Researcher: The target is the anti-sigma factor antagonist from Mycolicibacterium, with this sequence: MPRDLLTTRVRRLAGDITVLSVDGEIDLATAGILDAAVADATATASHAVVVDLTGVDFMGSAGLRILAQTHERLVPTTFVVVTDRAATRRPIEVTGLTELFSTFATLDAALAAVRRDPDDS

The starting nanobody, numbered sequentially along its chain, is: QVQLVESGGGLVRTGGSLRLSCAASGSTFPIKIVKWYRQAPGLQREWIATILRSGAAFYASSVEGRFTGSRENEETVYLYLNNLEPEDTAVYYCEVRFTGSSEDYWGQGTQVTVSS

This is the structural model for those sequences.
């Protein structure tokens, strides 16, 4: 059986929220898979885009580049990242990407932060 | 009061290099984030680079590998343009966010012209 080194899943949630979940390793060999998945997930406008990295065991500089490029392409659309493991959290923190987009330790926290209150518009 | 000055543009032949600078004055806070954009006549402004306070830099695919951003200090950021092509001809702008501010500031731009 062929192995998937990186797999992705897109979910469209209530409140016009797109969640891209990523599982595996993000490196030079898999960066193209992630880049294509992000492009597909963000081809349709949303209120917010959430990239869930909790399933990612390793993220090299190619992953950081794709996150930064995606944020820039999406401005002013809300773009946030879910990261908990050191393999993804530390590179994001050390590079200072938290200055560009918010990060959350759990998907639930991210969704709570981007959900628009219907009465608050 | 706060002023951003881009400089370093000019006329260069294909394959040449330039160093652009973005220098801030009038602010008591260091530069947090610098973004570089360019705009060729008749085209939309294009994002090309982001340089974070840490010095980490990220690039648009169109310039990756040819352009390098770096921080000189808390008030000045450089963008090195290498292996320039005529398609790189544009006015180059920096956009700056200072530490402790939610506002972005723009410079007036510096012209880069690449001749064949």
């Amino acid at each position: 059986m062929p192995r998937d080194l990186l797999t992705t899943r897109v979910r469209r949630l209530a409140g016009d929220i797109t969640v891209l979940s990523v599982d595996g390793e993000i490196d030079l060999a898999t960066a193209g898979i992630l880049d294509a998945a992000v492009a597909d997930a963000t081809a349709t406008a949303s209120h917010a885009v959430v990239v869930d990295l909790t399933g990612v065991d390793f993220m090299g500089s190619a992953g950081l580049r794709i996150l930064a490029q995606t944020h820039e392409r999406l401005v002013p659309t809300t773009f946030v990242v879910v990261t908990d493991r050191a393999a993804t959290r530390r590179p994001i923190e050390v590079t200072g990407l938290t200055e560009l987009f918010s990060t959350f330790a759990t998907l639930d926290a991210a969704l709570a932060a981007v959900r628009r209150d219907p009465d608050d518009s | 009061q706060v002023q951003l000055v881009e400089s370093g543009g000019g006329l260069v032949r294909t394959g040449g290099s330039l160093r652009l600078s973005c220098a801030a004055s009038g602010s008591t806070f260091p530069i947090k984030i610098v973004k570089w954009y360019r705009q060729a006549p008749g085209l939309q402004r294009e994002w090309i680079a982001t340089i974070l306070r840490s010095g980490a830099a990220f690039y648009a695919s169109s310039v990756e590998g040819r352009f390098t951003g770096s921080r000189e200090n808390e008030e000045t950021v450089y963008l090195y343009l290498n292996n320039l092509e005529p398609e790189d001809t544009a006015v180059y702008y920096c956009e700056v966010r200072f530490t402790g501010s939610s506002e972005d500031y723009w410079g007036q731009g510096t012209q880069v012209t690449v001749s064949s």

Modeller: All structures and effects discussed here come from a structural model, so they are plausible predictions that remain unverified.

Researcher: What happens if the binder takes I to V at position 33 in CDR1, plus T to E at position 50 and F to D at position 58 in CDR2?

Modeller: Predicted affinity falls sharply, and no reliable pose emerges. Originally, binder I33 touches target E99, T50 hydrogen-bonds to target E72, and F58 lies against target L64, R65, A68 and L97. A carboxylate beside E72 and another on a largely hydrophobic patch are both plausible liabilities, though their effects can't be separated.

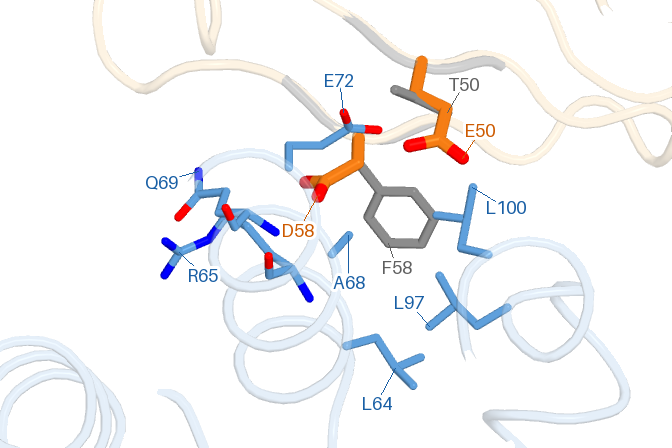
F to D at position 58 and T to E at position 50 are overlaid on the earlier pose near target A68, E72 and L97, with old side chains gray, new ones orange and target residues blue. The close-ups each come from a single predicted structure, whose polar contacts are dashed; the description keeps to bonds found in a majority of the models.

Researcher: How about S to T at position 54 and Y to M at position 59, both in CDR2?

Modeller: That variant ranks better and becomes the current lead. Binder T54 keeps serine's hydrogen bond to the backbone of target T95 and also nestles against that residue. Binder M59 bonds to target Q69 through its backbone, just as tyrosine does. Threonine's extra methyl may explain the gain, but neither mutation is tested alone.

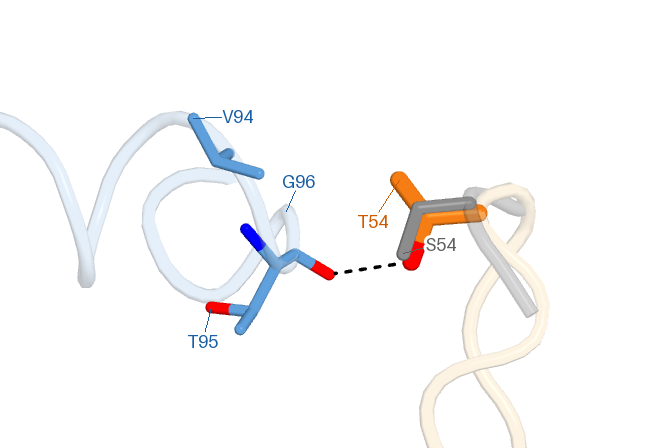
S to T at position 54 is shown beside target V94, T95 and G96.

Researcher: Starting from that lead, what about K to H at position 32, R to K at position 53 and F to K at position 58?

Modeller: The modelled interaction gets much weaker, leaving no trustworthy pose. In the lead, binder K32 of CDR1 touches target E99, while R53 of CDR2 only grazes it. Histidine is shorter than lysine and mostly neutral. At 58, lysine removes the ring and brings positive charge near target R65, which could also hurt.

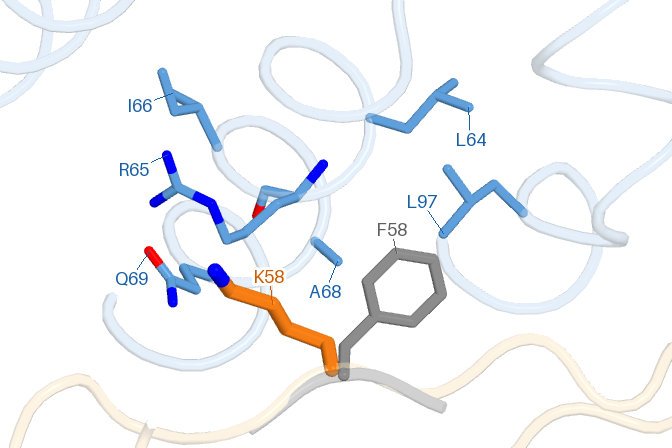
F to K at position 58 is overlaid on the earlier pose near target L64, R65, A68 and L97.

Researcher: And L to D at position 52 with T to Y at position 54?

Modeller: It ranks far worse, and the model can't place the binder with confidence. The lead's L52, in CDR2, rests against target G96, a loop residue, and the helical L97 and L100. Aspartate would be costly to bury there, and tyrosine may be too large for threonine's place beside target T95.

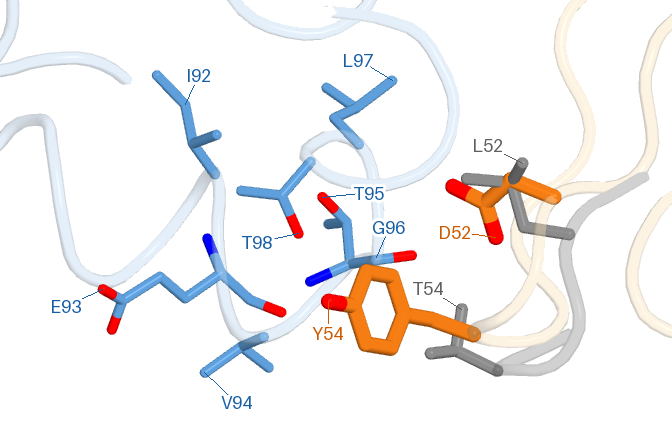
L to D at position 52 and T to Y at position 54 are overlaid on the earlier pose near target T95, G96 and L97.

Researcher: What follows from I to Q at position 33, R to N at position 53 and T to S at position 54?

Modeller: Predicted affinity decreases. Binder Q33 only skims target E99 and L100, whereas isoleucine sits against E99. Binder S54 keeps the hydrogen bond to target T95 but loses the packing. N53 gains a backbone hydrogen bond to target E99, which apparently doesn't offset the looser fit.

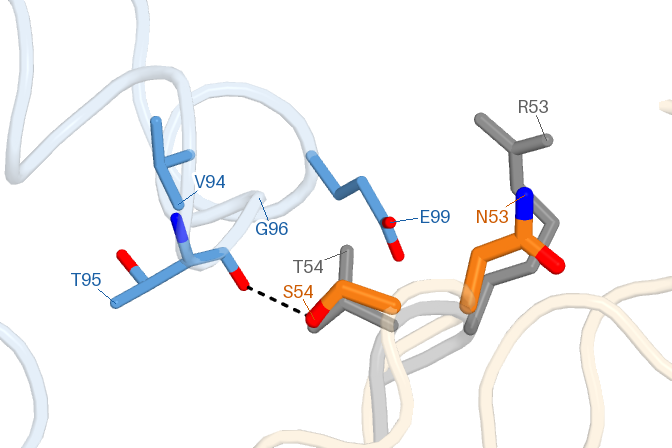
T to S at position 54 and R to N at position 53 appear with target T95, G96 and E99.

Researcher: Suppose the mutations are L to S at position 52, R to H at position 53 and A to H at position 56.

Modeller: The predicted effect is strongly negative. Binder S52 hydrogen-bonds to the backbone of target T95 and still meets G96, but no longer reaches L97 or L100. Binder H53 touches target E99, and H56 takes over alanine's contact with T95. The interface also shifts: binder Y37 and T54 gain hydrogen bonds to target E72 and V94, while T50 and M59 lose theirs to E72 and Q69. The new polar contacts seem a poor exchange for what is lost.

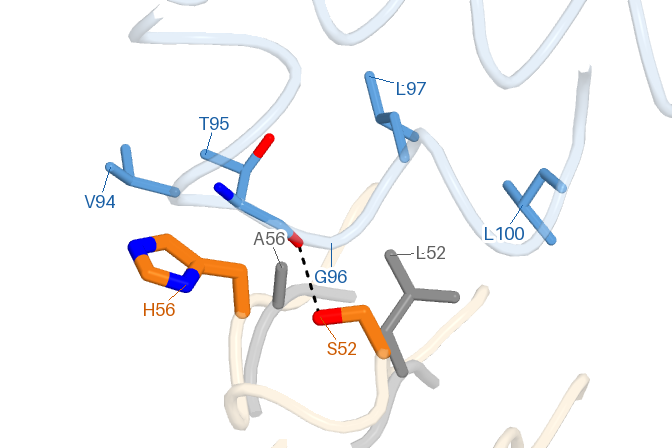
L to S at position 52 and A to H at position 56 are shown near target T95, G96, L97 and L100.

Researcher: What about L to G at position 52 and T to R at position 54?

Modeller: Predicted affinity drops steeply, with no dependable pose. Glycine leaves no side chain to cover target L97 and L100, and arginine puts a long, charged group where compact threonine meets target T95. Either could be responsible.

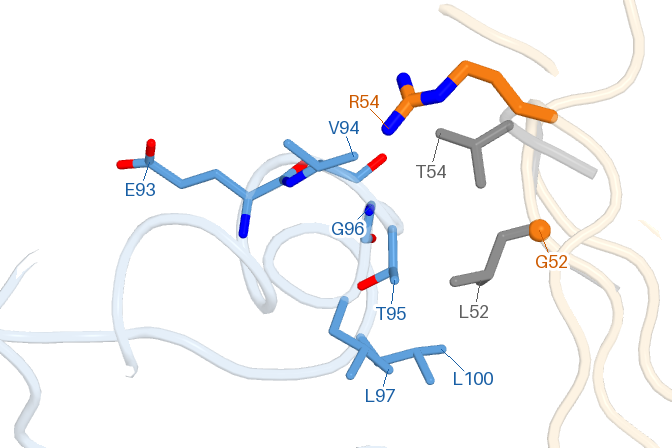
T to R at position 54 and L to G at position 52 are overlaid on the earlier pose near target T95, L97 and L100.

Researcher: How does the binder fare with L to Y at position 52, R to K at position 53 and M to E at position 59?

Modeller: This variant ranks far worse and has no convincing pose. Binder R53 makes only marginal contact with target E99, and M59 reaches target Q69 through its backbone, so I suspect position 52 most. Tyrosine may be too bulky and rigid for the space leucine fills.

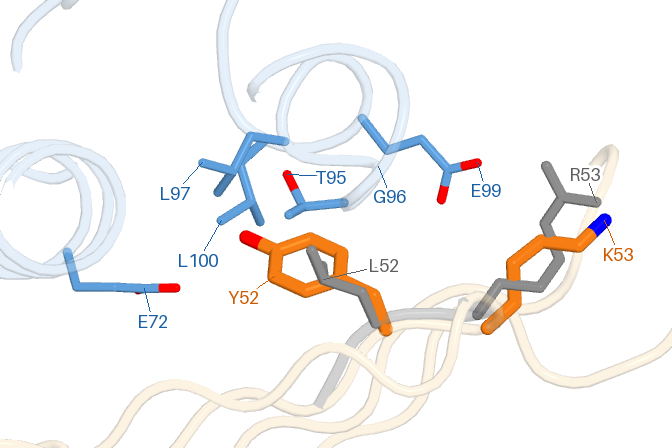
L to Y at position 52 and R to K at position 53 are overlaid on the earlier pose near target G96, L97, E99 and L100.

Researcher: And R to N at position 53 with T to L at position 54?

Modeller: The modelled interaction gets weaker. Binder N53 has no lasting contact this time. L54 just brushes target V94 and, having no hydroxyl, gives up threonine's hydrogen bond to T95 along with the packing. That suggests greasiness alone isn't enough at 54, although losing arginine may contribute.

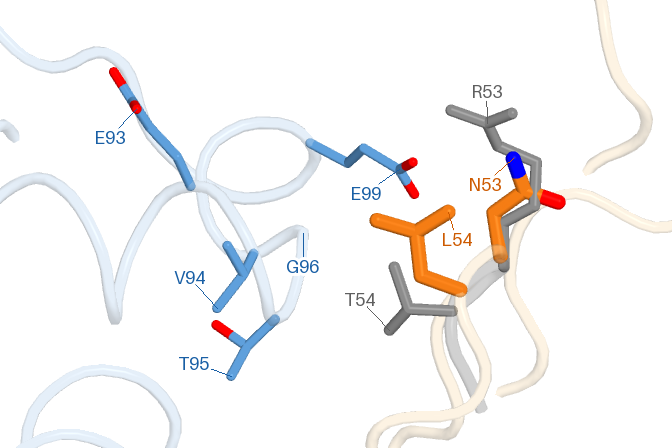
T to L at position 54 and R to N at position 53 appear near target V94, T95 and E99.

Researcher: What does T to V at position 99, in the binder's CDR3, do?

Modeller: Predicted affinity is essentially unchanged. Neither the threonine nor the similarly shaped valine makes steady contact with the target, and the current lead stays.

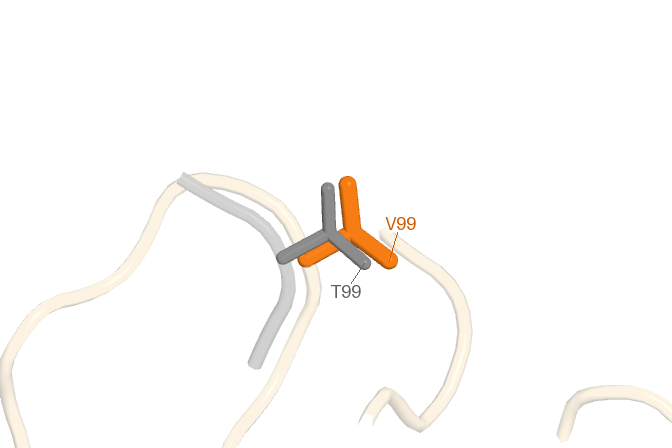
T to V at position 99 is shown with no target residue close enough to draw.

Researcher: What about F to W at position 58?

Modeller: It ranks worse. Tryptophan keeps contact with target R65, A68 and L97 and adds T95, but loses L64. Binder I33 also picks up target L100. Since this mutation comes alone, I infer that phenylalanine's smaller ring fits this helical surface better.

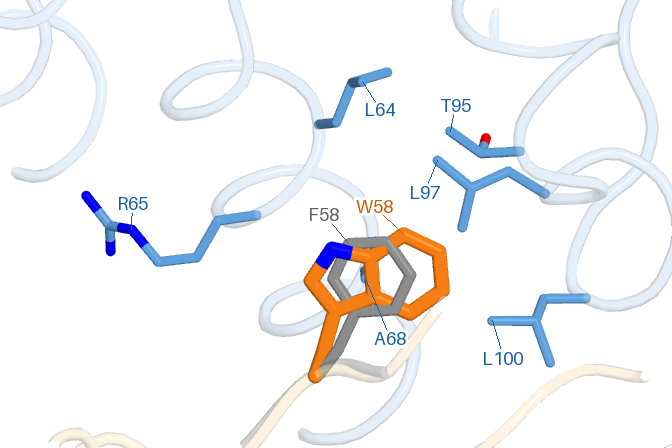
F to W at position 58 is shown among target L64, R65, A68, T95 and L97.

Researcher: How about K to Y at position 32 and T to Y at position 50?

Modeller: Predicted affinity falls. Binder Y32 hydrogen-bonds to target E99, and Y50 spreads over target A68, H71, E72 and L100, hydrogen-bonding to H71 and E72. However, binder I33 loses its contact with E99, K35 its packing against E72, and M59 its bond to Q69. The larger rings may be displacing their neighbors.

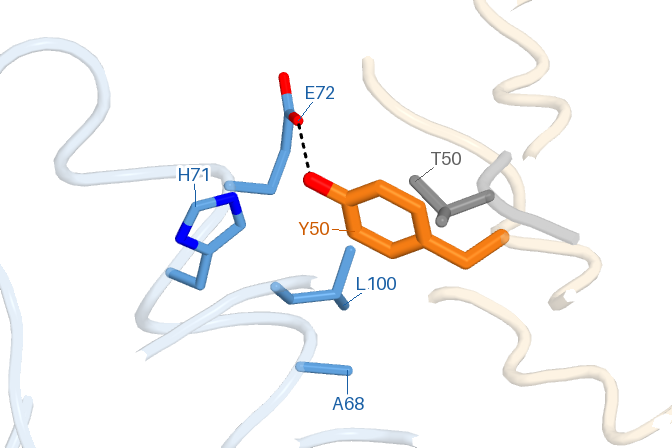
T to Y at position 50 is shown with target A68, H71, E72 and L100.

Researcher: And T to V at position 50?

Modeller: Predicted affinity rises, making this the current lead. Valine retains the contact with target L100 but can't form threonine's hydrogen bond to target E72, so that bond is dispensable in the model. A methyl replacing the hydroxyl probably suits the neighboring leucine and costs less to bury, without adding much bulk.

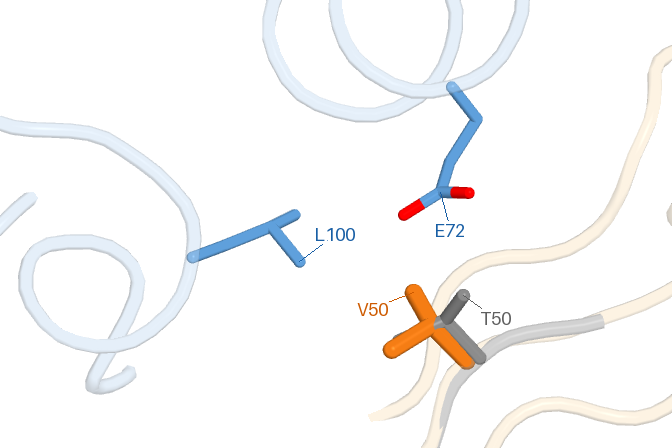
T to V at position 50 is shown beside target E72 and L100.

Researcher: On that lead, what comes of K to V at position 32, K to Y at position 35 and F to N at position 58?

Modeller: The predicted effect is heavily negative, and the pose becomes uncertain. The binder gives up the lysine beside target E99, the lysine that forms a salt bridge with target E72, and the ring covering target L64 and L97. Losing charge pairing and hydrophobic cover together could explain it, with no single culprit evident.

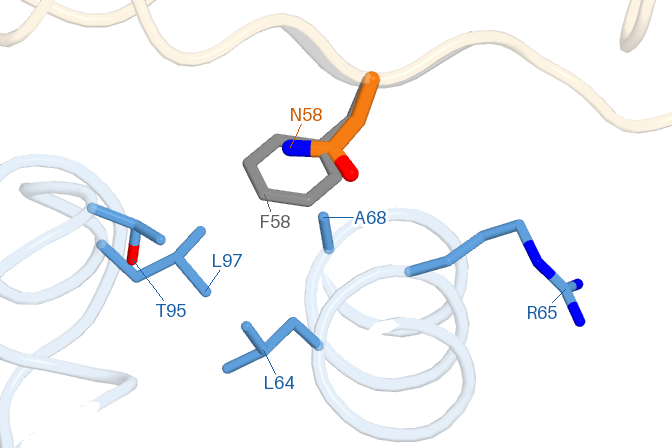
F to N at position 58 is overlaid on the earlier pose near target L64, R65, A68 and L97.

Researcher: What about E to V at position 103, in CDR3?

Modeller: It ranks about the same and isn't carried forward. Neither side chain engages the target consistently, so the charge there seems to matter little.

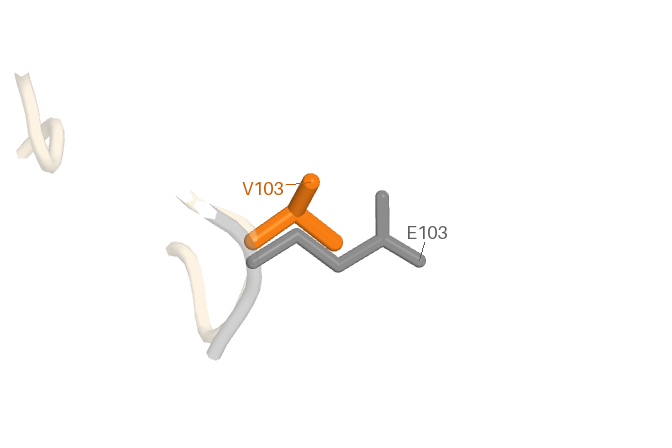
E to V at position 103 is shown with no target residue within drawing range.

Researcher: Suppose we have K to N at position 35 and T to S at position 54.

Modeller: Predicted affinity decreases greatly, and no pose is well supported. Short, neutral asparagine can't reproduce binder K35's salt bridge to target E72. Serine lacks the methyl of T54, but earlier designs with S54 keep a pose, so the lost lysine is the likelier cause.

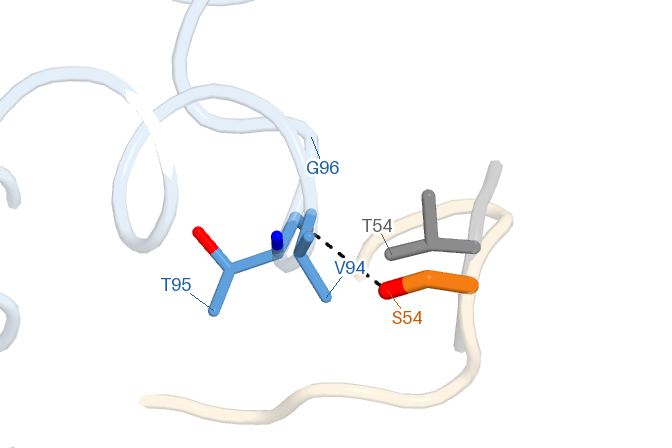
T to S at position 54 appears near target V94, T95 and G96.

Researcher: And L to G at position 52 with F to Y at position 58?

Modeller: The modelled interaction gets far weaker, again without a credible pose. Glycine removes the leucine that touches target G96 and L97 in the current lead, while tyrosine adds a hydroxyl to the ring facing target L64 and A68. The other variant with G52 also fares badly, so tyrosine's own effect remains unclear.

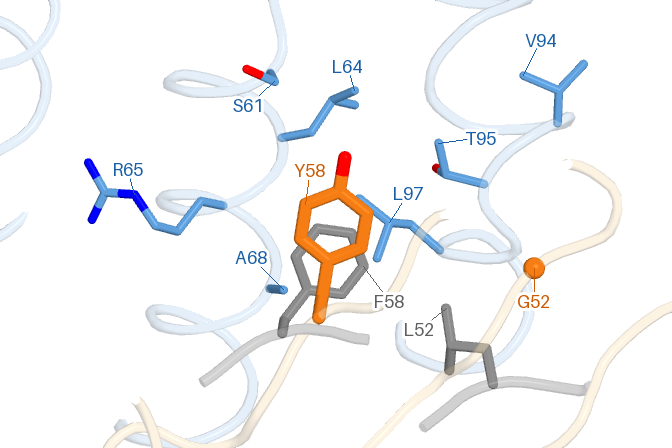
F to Y at position 58 and L to G at position 52 are shown near target L64, A68, T95 and L97.

Researcher: What about K to R at position 32, V to L at position 34 and D to S at position 104?

Modeller: Predicted affinity increases, and all three mutations enter the current lead. Binder R32 forms a salt bridge with target E99, which lysine only touches in the preceding lead. Binder R53 loses the bridge it has to E99 there, and I33 gains contact with target L100. Neither L34 in CDR1 nor S104 in CDR3 makes steady contact. Arginine's broad charged group may pair well with the glutamate, but the other mutations could help indirectly.

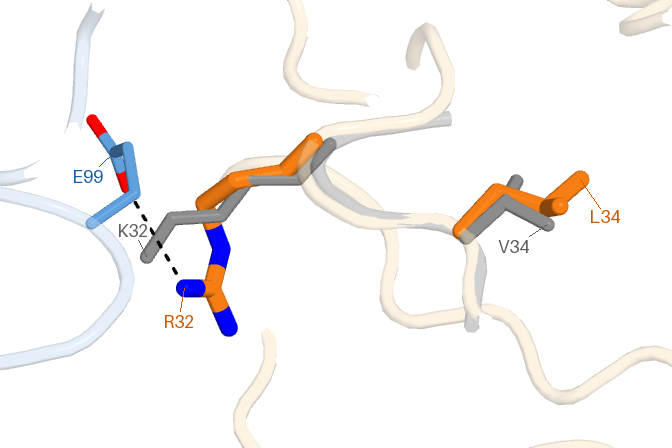
K to R at position 32 and V to L at position 34 are shown with target E99.

Researcher: What if that lead takes T to V at position 99 and E to V at position 103 together?

Modeller: The predicted effect is neutral, so neither is kept. Both binder positions remain without stable target contacts, as they do when changed separately.

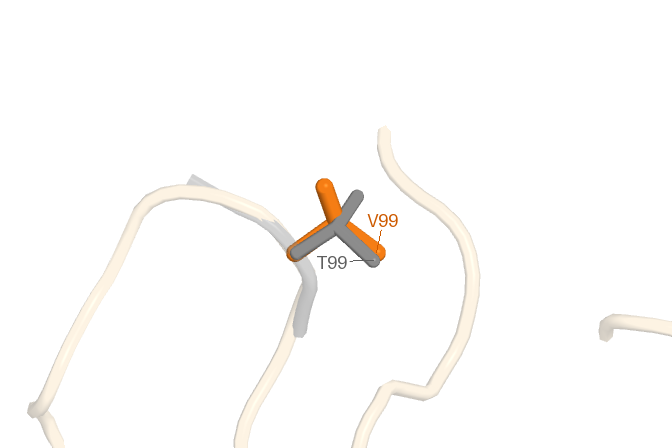
T to V at position 99 is shown with no target residue near enough to include.

Researcher: Which design is best overall?

Modeller: The one carrying R32, L34, V50, T54, M59 and S104. It ranks far better than the start and has a confidently predicted interface. Its sequence is: QVQLVESGGGLVRTGGSLRLSCAASGSTFPIRILKWYRQAPGLQREWIAVILRTGAAFMASSVEGRFTGSRENEETVYLYLNNLEPEDTAVYYCEVRFTGSSESYWGQGTQVTVSS

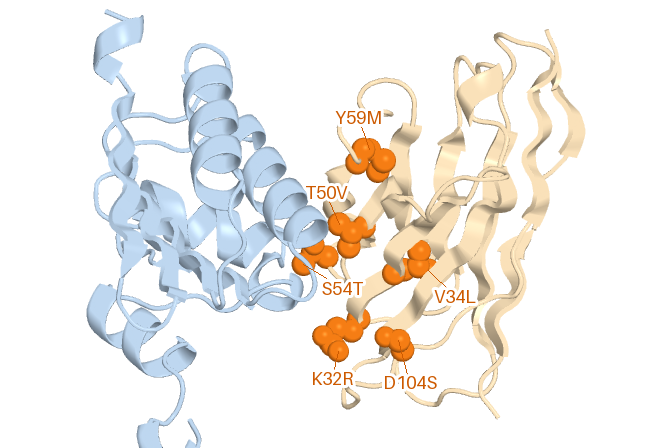
The final complex has the target in pale blue, the binder in pale orange and side chains that differ from the start as orange spheres.

Researcher: What does this target want from a binder?

Modeller: The predictions favor a closely fitted hydrophobic center, mostly from CDR2. That means binder F58 against target L64, A68 and L97, L52 against G96, L97 and L100, and V50 beside L100. A small hydroxyl-bearing residue at binder position 54, preferably threonine, suits the backbone of target T95.

Around that center, they favor complementary charges: binder K35 for target E72 and R32 for target E99. Framework E64 pairs with target R65, and W47 touches Q69 and E72, though neither binder residue is varied.

They argue against charged or much smaller residues at 52 and 58, oversized rings at 50, 52 and 58, and removing K35, although most of that evidence comes from combined mutations. Valines at binder positions 99 and 103 make little predicted difference, and extra hydrogen bonds seem not to pay when they disturb the existing fit.